# Designing a minibinder for a Sphingomonas NtrC family DNA-binding response regulator

Target sequence: MGQSNPIGSNTVLIVEPEALVRFDMIAFFEEREWRVYEAEDADQAMDILDQRKDIRVVLIDAMASGRMDGLKLAHYVRERFPPTLLFVVSGNAPIPQDALPQKATFLPKPFDLHRVMRQIEQSPVTP

Starting binder: MKKKKLSPKEEKKVRKRLKKMYKYLLKTNSEEEAKKQMRKYMRRNPEKYNYGYYLVEEFFKALQ

A model of the two together, with the target as the first chain:
């Protein structure tokens, strides 16, 4: 099977250390028939990304930890999976804009998953 | 007013969701820790969970 992950696949990776925040995000996407992969930290997320080539959307909590923090994970995703829609979430400190990867959407907590879904539905083209 | 009280259809959905949340937390937490986390989460997120505390406490009472 060749490497042809469609950008339009309904598959999301959620990287979120708080269990109930993660649960709510999972439930939102599963109710809409998305395939959901979940990770508590960057190490789990990297394992999933190495195994799965069909991930269209990645949502990363910047406070996720591991050998690589959530912000560094976001840069890894941008570099390795450029078509992927990337959302970086933070609840405490604002993230300097020049610290975010290119074309990542920043979401302060609390954020609205309906806003995230609208942006996903408008990709890849915004005329 | 109406924002504070759910319809019967909405309450049914919330009760089902609370059951799933509890089971999800029990994978890695004790019963007491799971309840504590659920209470804390509902208090911290009133905009998302406007049905508030009354359904959560009813759910916990029914577990006994």
């Amino acid at each position: 099977m060749g490497q042809s992950n469609p950008i339009g696949s309904n598959t999301v990776l959620i990287v979120e250390p708080e269990a109930l925040v993660r649960f709510d995000m999972i439930a939102f996407f599963e109710e809409r028939e998305w395939r959901v992969y979940e990770a508590e930290d960057a190490d789990q997320a990297m394992d999933i990304l190495d195994q799965r080539k069909d991930i269209r959307v990645v949502l990363i909590d910047a406070m996720a930890s591991g050998r690589m923090d959530g912000l560094k994970l976001a840069h890894y995703v941008r570099e390795r999976f450029p078509p992927t829609l990337l959302f970086v979430v933070s609840g405490n400190a604002p993230i300097p804009q020049d610290a975010l990867p290119q074309k990542a959407t920043f979401l302060p907590k609390p954020f609205d998953l309906h806003r995230v879904m609208r942006q996903i539905e408008q990709s890849p083209v915004t005329p | 007013m109406k924002k504070k009280k759910l319809s019967p259809k909405e309450e049914k959905k919330v009760r089902k969701r609370l059951k799933k949340m509890y089971k999800y937390l029990l994978k890695t937490n004790s019963e007491e820790e799971a309840k504590k986390q659920m209470r804390k989460y509902m208090r911290r997120n009133p905009e998302k969970y406007n049905y508030g505390y009354y359904l959560v406490e009813e759910f916990f009472k029914a577990l006994q």

Every structure and outcome here is a computed prediction, and nothing has been measured.

## Candidate 1

Q: What does Y41F/R44S, in the binder's second helix, do?

A: It scores below the starting design, which remains the reference, or best design so far. Phe41 still touches target Leu20 and Asp24, but loses Val21 and lacks the hydroxyl that hydrogen-bonds to Asp24. Ser44 gives up Arg44's salt bridge to target Glu18. Either change could be responsible.

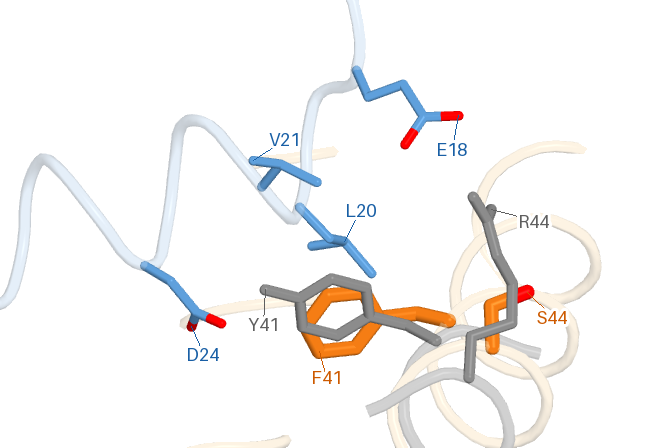
Y41F/R44S beside target Glu18, Leu20, Val21 and Asp24, with old side chains gray, new ones orange and target residues blue. The close-ups each come from a single predicted structure, whose polar contacts are dashed; the text follows the consensus of the predictions, so the two can differ.

## Candidate 2

Q: How does Y24R/R44K, spanning the first two helices, fare?

A: It is predicted to be very harmful, and the binder cannot be placed reliably. In the reference, binder Tyr24 lies against target Ala19, Phe23, Ile26 and Glu38 and hydrogen-bonds to Arg22 and Glu38. Lys44 keeps its position's charge, so losing the ring is the likelier cause.

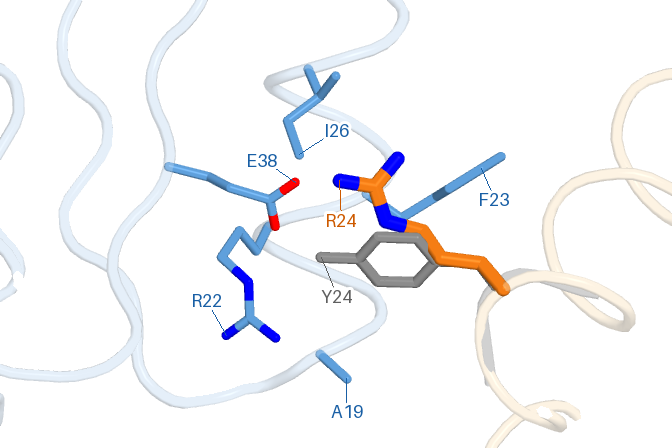
Y24R overlaid on the earlier pose, with target Ala19, Arg22, Phe23, Ile26 and Glu38.

## Candidate 3

Q: What follows from K27R/Q37M, in the first and second helices?

A: The modelled interface improves, making this the reference. Lys27 has no lasting contact, whereas Arg27 forms a salt bridge with target Glu38, perhaps through its longer reach. Met37, like Gln37, only grazes target Ala19 and Leu20. The bridge is a plausible explanation, though neither change is tested alone.

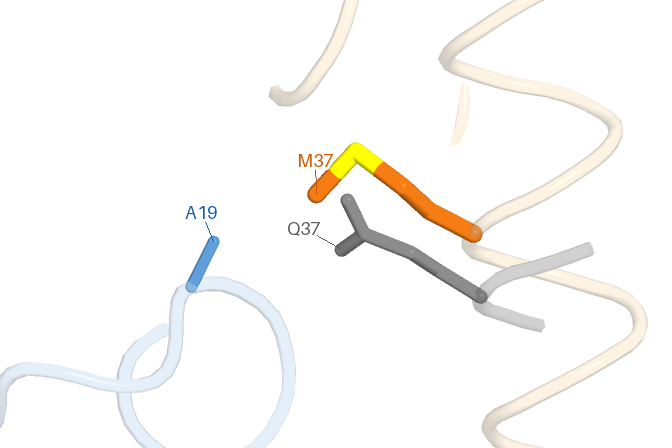
Q37M beside target Ala19.

## Candidate 4

Q: What happens with the smaller side chains of Y24I/M38G?

A: The modelled interaction gets much weaker. Ile24 keeps target Ala19 and Phe23 but loses Ile26 and the hydrogen bonds to Arg22 and Glu38. Gly38 drops a faint contact with target Leu20 and may loosen the second helix.

Elsewhere, binder Arg17 loses its bridge to target Asp24, binder Tyr41 leaves target Val21, and binder Arg27 nears the like-charged target Arg22. A new bridge from binder Lys20 to target Glu30 does not compensate.

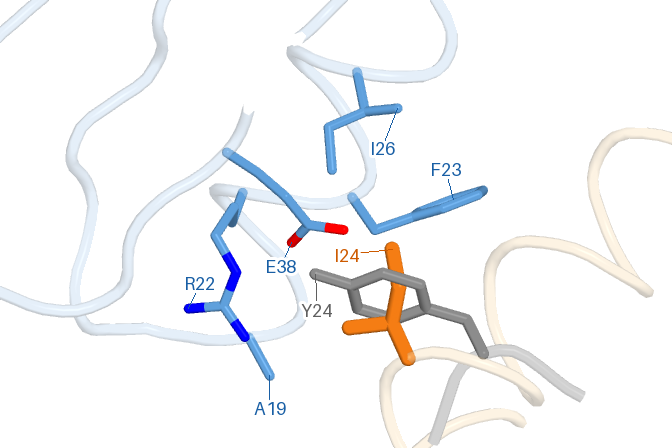
Y24I among target Ala19, Arg22, Phe23, Ile26 and Glu38.

## Candidate 5

Q: L18Y/R43K/N50G alters each of the binder's helices. What results?

A: The combination is predicted to be beneficial and is carried forward. None of these positions holds a steady target contact, before or after. Binder Arg44 regains the bridge to target Glu18 seen in the starting design. The effect may be indirect, and the contacts do not reveal which change matters.

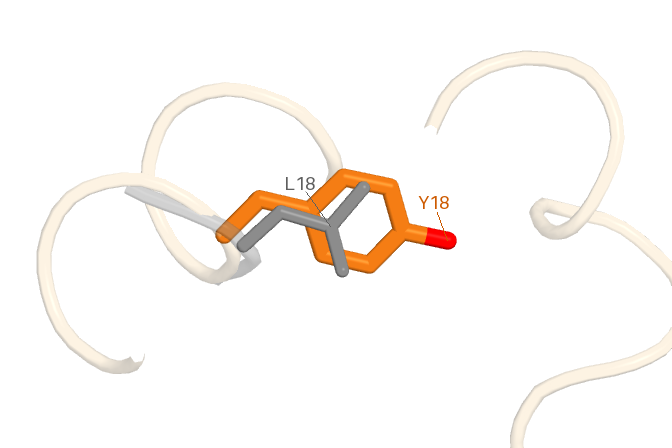
L18Y, with no target residue near enough to draw.

## Candidate 6

Q: How do the beta-branched residues of K20T/M21I/K48V compare?

A: They score far below the reference, with no dependable binding pose. In the reference's first helix, Lys20 and Met21 cover target Phe23, and Met21 also meets target Leu20. Lys48, in the third helix, pairs with target Asp24. Valine cannot supply that charge, and branched side chains may suit these helices and contacts poorly.

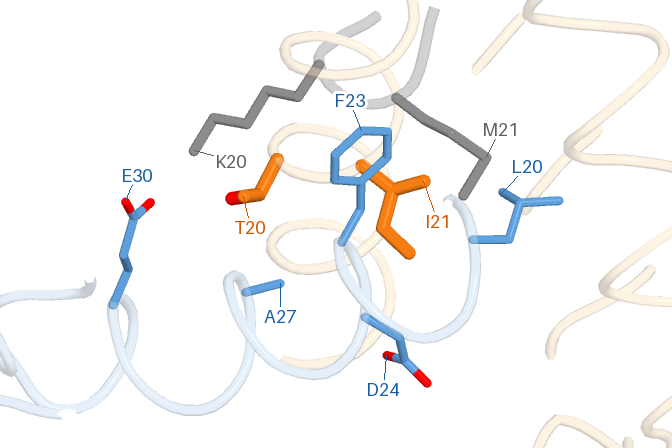
M21I and K20T near target Leu20, Phe23, Asp24, Ala27 and Glu30.

## Candidate 7

Q: What is the effect of K20V/L25V/Y49K?

A: The modelled interface deteriorates sharply. Val20 and Val25 retain contact with target Phe23 and Leu20, respectively. In the third helix, Lys49 only brushes target Asp24, which Tyr49 rests against and hydrogen-bonds to, so an opposite charge does not guarantee a salt bridge. Binder Arg27 also loses target Glu38, and binder Tyr41 loses a hydrogen bond to the backbone of target Leu20.

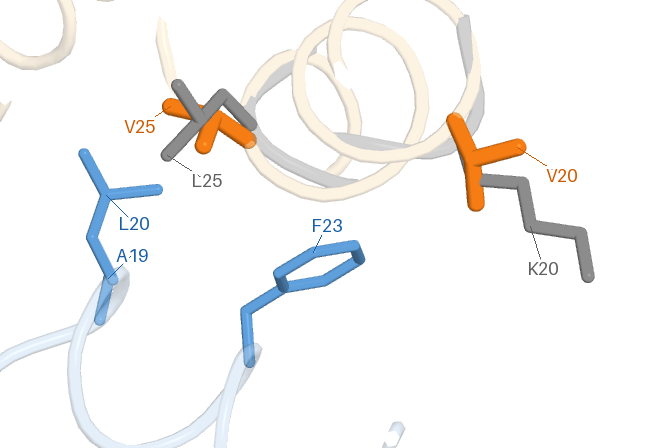
L25V and K20V beside target Ala19, Leu20 and Phe23.

## Candidate 8

Q: What if Y24N/Y41L replaces tyrosines in the first two helices?

A: The pair is predicted to be strongly deleterious, leaving the binder's placement uncertain. Asn24 is probably too small to cover target Ala19, Phe23 and Ile26. Leu41 is hydrophobic but cannot reproduce Tyr41's hydrogen bonds to target Asp24 and the Leu20 backbone.

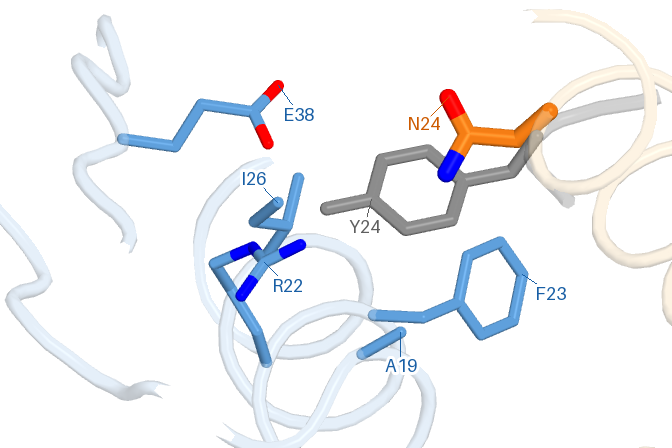
Y24N overlaid on the earlier pose, with target Ala19, Arg22, Phe23, Ile26 and Glu38.

## Candidate 9

Q: L25F/R27Y adds aromatic rings to the first helix. How does it do?

A: It scores far below the reference and yields no trustworthy pose. Phenylalanine may be too bulky where binder Leu25 meets target Leu20, and uncharged Tyr27 cannot form a salt bridge with target Glu38.

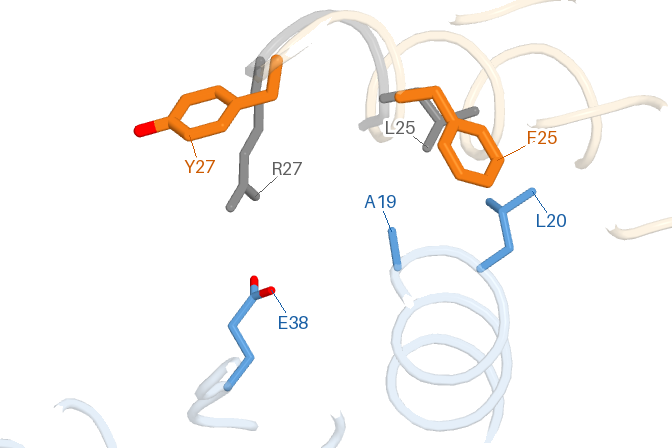
L25F/R27Y overlaid on the earlier pose, with target Ala19, Leu20 and Glu38.

## Candidate 10

Q: What comes of T28D/E31P, around the turn between the first two helices?

A: The modelled interaction gets stronger, and this becomes the reference. The contacts do not explain why. Thr28 has no steady partner, and Asp28 sits near the like-charged target Glu40. Binder position 31 makes no lasting contact either way. Proline might stabilize the start of the second helix, but its effect is not isolated.

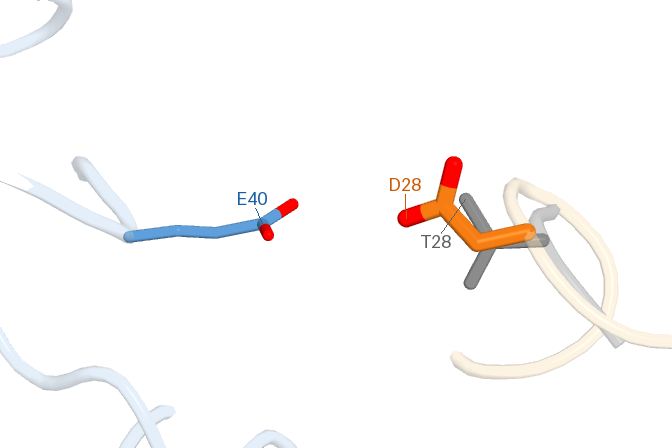
T28D near target Glu40.

## Candidate 11

Q: Where does R17L/M21N, in the first helix, leave the design?

A: It scores far below the reference. Leu17 still meets target Phe23 but forfeits Arg17's salt bridges to target Asp24 and Glu31. The shorter, polar Asn21 keeps target Leu20 and loses Phe23. Binder Tyr49 also stops resting against target Asp24. Lost charge pairing and poorer hydrophobic cover may both contribute.

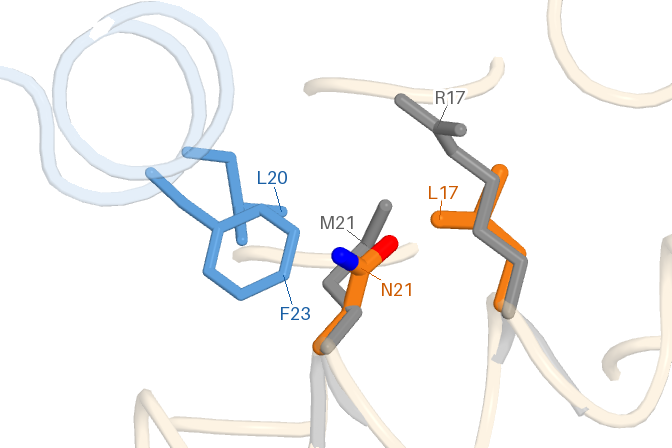
R17L/M21N beside target Leu20 and Phe23, with the old binder overlaid on the new pose.

## Candidate 12

Q: What does shortening side chains through M21V/L25G/K48N do?

A: It is predicted to be very harmful, and no reliable pose emerges. Val21 and Gly25 offer less hydrophobic surface to the target's Leu20 and Phe23 patch, while Asn48 lacks the charge to pair with target Asp24. Any of these could contribute.

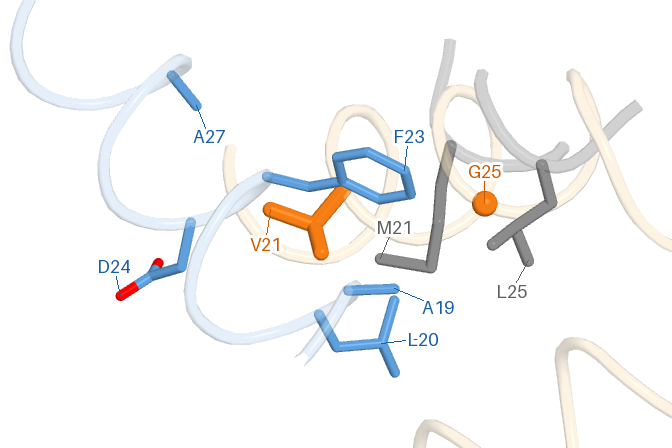
M21V and L25G near target Ala19, Leu20, Phe23, Asp24 and Ala27.

## Candidate 13

Q: How does Y41Q/R44I, in the second helix, turn out?

A: The modelled interface deteriorates greatly. Gln41 only rests against target Leu20, losing Val21, Asp24 and the tyrosine's hydrogen bonds. Ile44 gives up the bridge to target Glu18. Binder Tyr24 and Tyr49 also lose target Ala19 and Asp24, respectively, suggesting that the disturbance spreads.

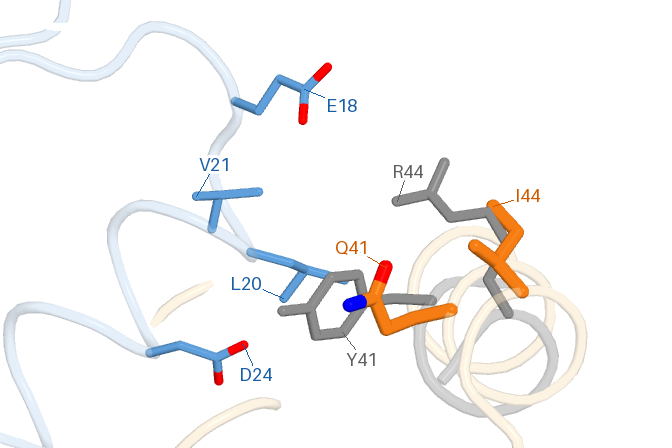
Y41Q/R44I beside target Glu18, Leu20, Val21 and Asp24.

## Candidate 14

Q: R17K/R27K/D28T swaps arginines for lysines and restores Thr28. What happens?

A: The modelled interaction gets much weaker. Lys17 keeps target Phe23 and Asp24 but misses target Glu31, Lys27 loses target Glu38, and binder Arg44 parts from target Glu18. Relieving the like-charge approaches to target Arg22 and Glu40 does not offset this. Arginine's longer side chain and broad charged tip may reach these acids better.

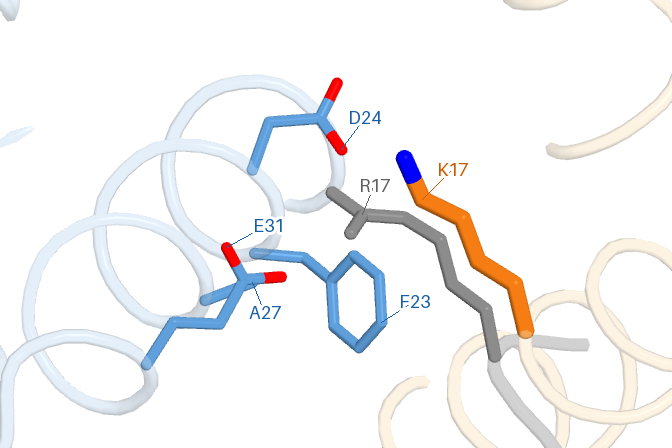
R17K near target Phe23, Asp24, Ala27 and Glu31.

## Candidate 15

Q: What is predicted for Y24F/Y41R?

A: The pair is predicted to be strongly deleterious. Phe24 preserves the ring's packing but cannot hydrogen-bond to target Arg22 and Glu38. Arg41 still touches target Leu20 and Val21, exchanging the tyrosine's hydrogen bonds for a salt bridge to Asp24. With most packing intact, at least one hydroxyl probably matters.

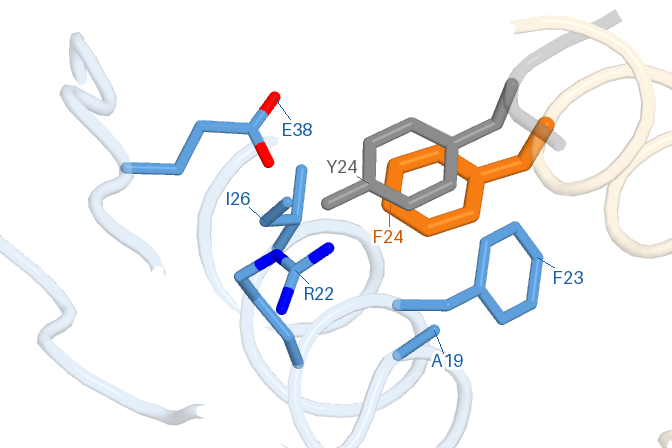
Y24F among target Ala19, Arg22, Phe23, Ile26 and Glu38.

## Candidate 16

Q: How does L25D/Y41L/Y49T, with a change in each helix, compare?

A: It scores far below the reference, and its pose is unresolved. Asp25 would put a charge against the hydrophobic target Leu20. Leu41 has no hydroxyl for target Asp24, and Thr49 is probably too short to reach that residue.

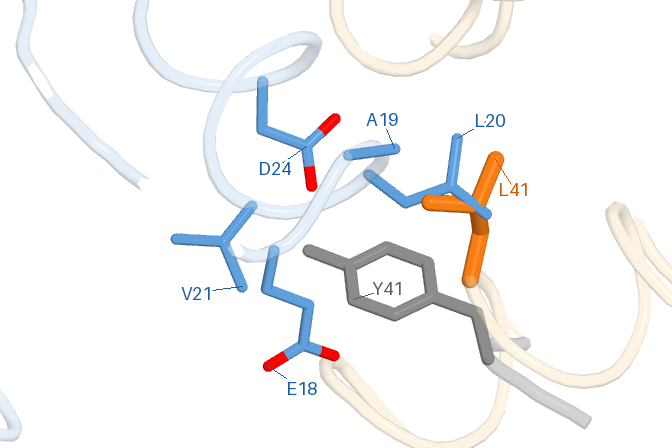
Y41L overlaid on the earlier pose, with target Glu18, Ala19, Leu20, Val21 and Asp24.

## What the target wants from a binder

The best design is candidate 10, which combines K27R/Q37M, L18Y/R43K/N50G and T28D/E31P. It scores far above the start and has a confidently predicted interface.

Final binder: MKKKKLSPKEEKKVRKRYKKMYKYLLRDNSPEEAKKMMRKYMKRNPEKYGYGYYLVEEFFKALQ

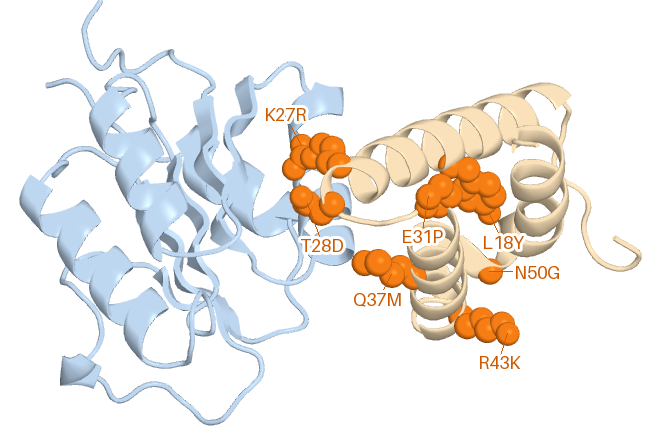
The final complex, with the target pale blue, the binder pale orange and side chains that differ from the start as orange spheres.

The predictions favor covering the target's hydrophobic Ala19, Leu20, Val21, Phe23 and Ile26 while pairing with the surrounding acids. Every candidate combines changes, so individual preferences are inferences.

On the binder, the predictions favor tyrosine at 24 and 41, where a ring and a hydroxyl provide both packing and hydrogen bonds. Hydrophobic Met21 and Leu25, along with Lys20, complete the cover over target Leu20 and Phe23. Around that patch, long positive side chains are preferred: Arg17 for target Asp24 and Glu31, Arg27 for target Glu38, Arg44 for target Glu18, and Lys48 for target Asp24, which also accepts a hydrogen bond from binder Tyr49.

The predictions disfavor combinations that replace the interface tyrosines, shorten Met21, alter the size or polarity of Leu25, or give up the salt bridges. Every predicted gain leaves the central contact residues in place and changes positions at the edge of the interface or beyond it.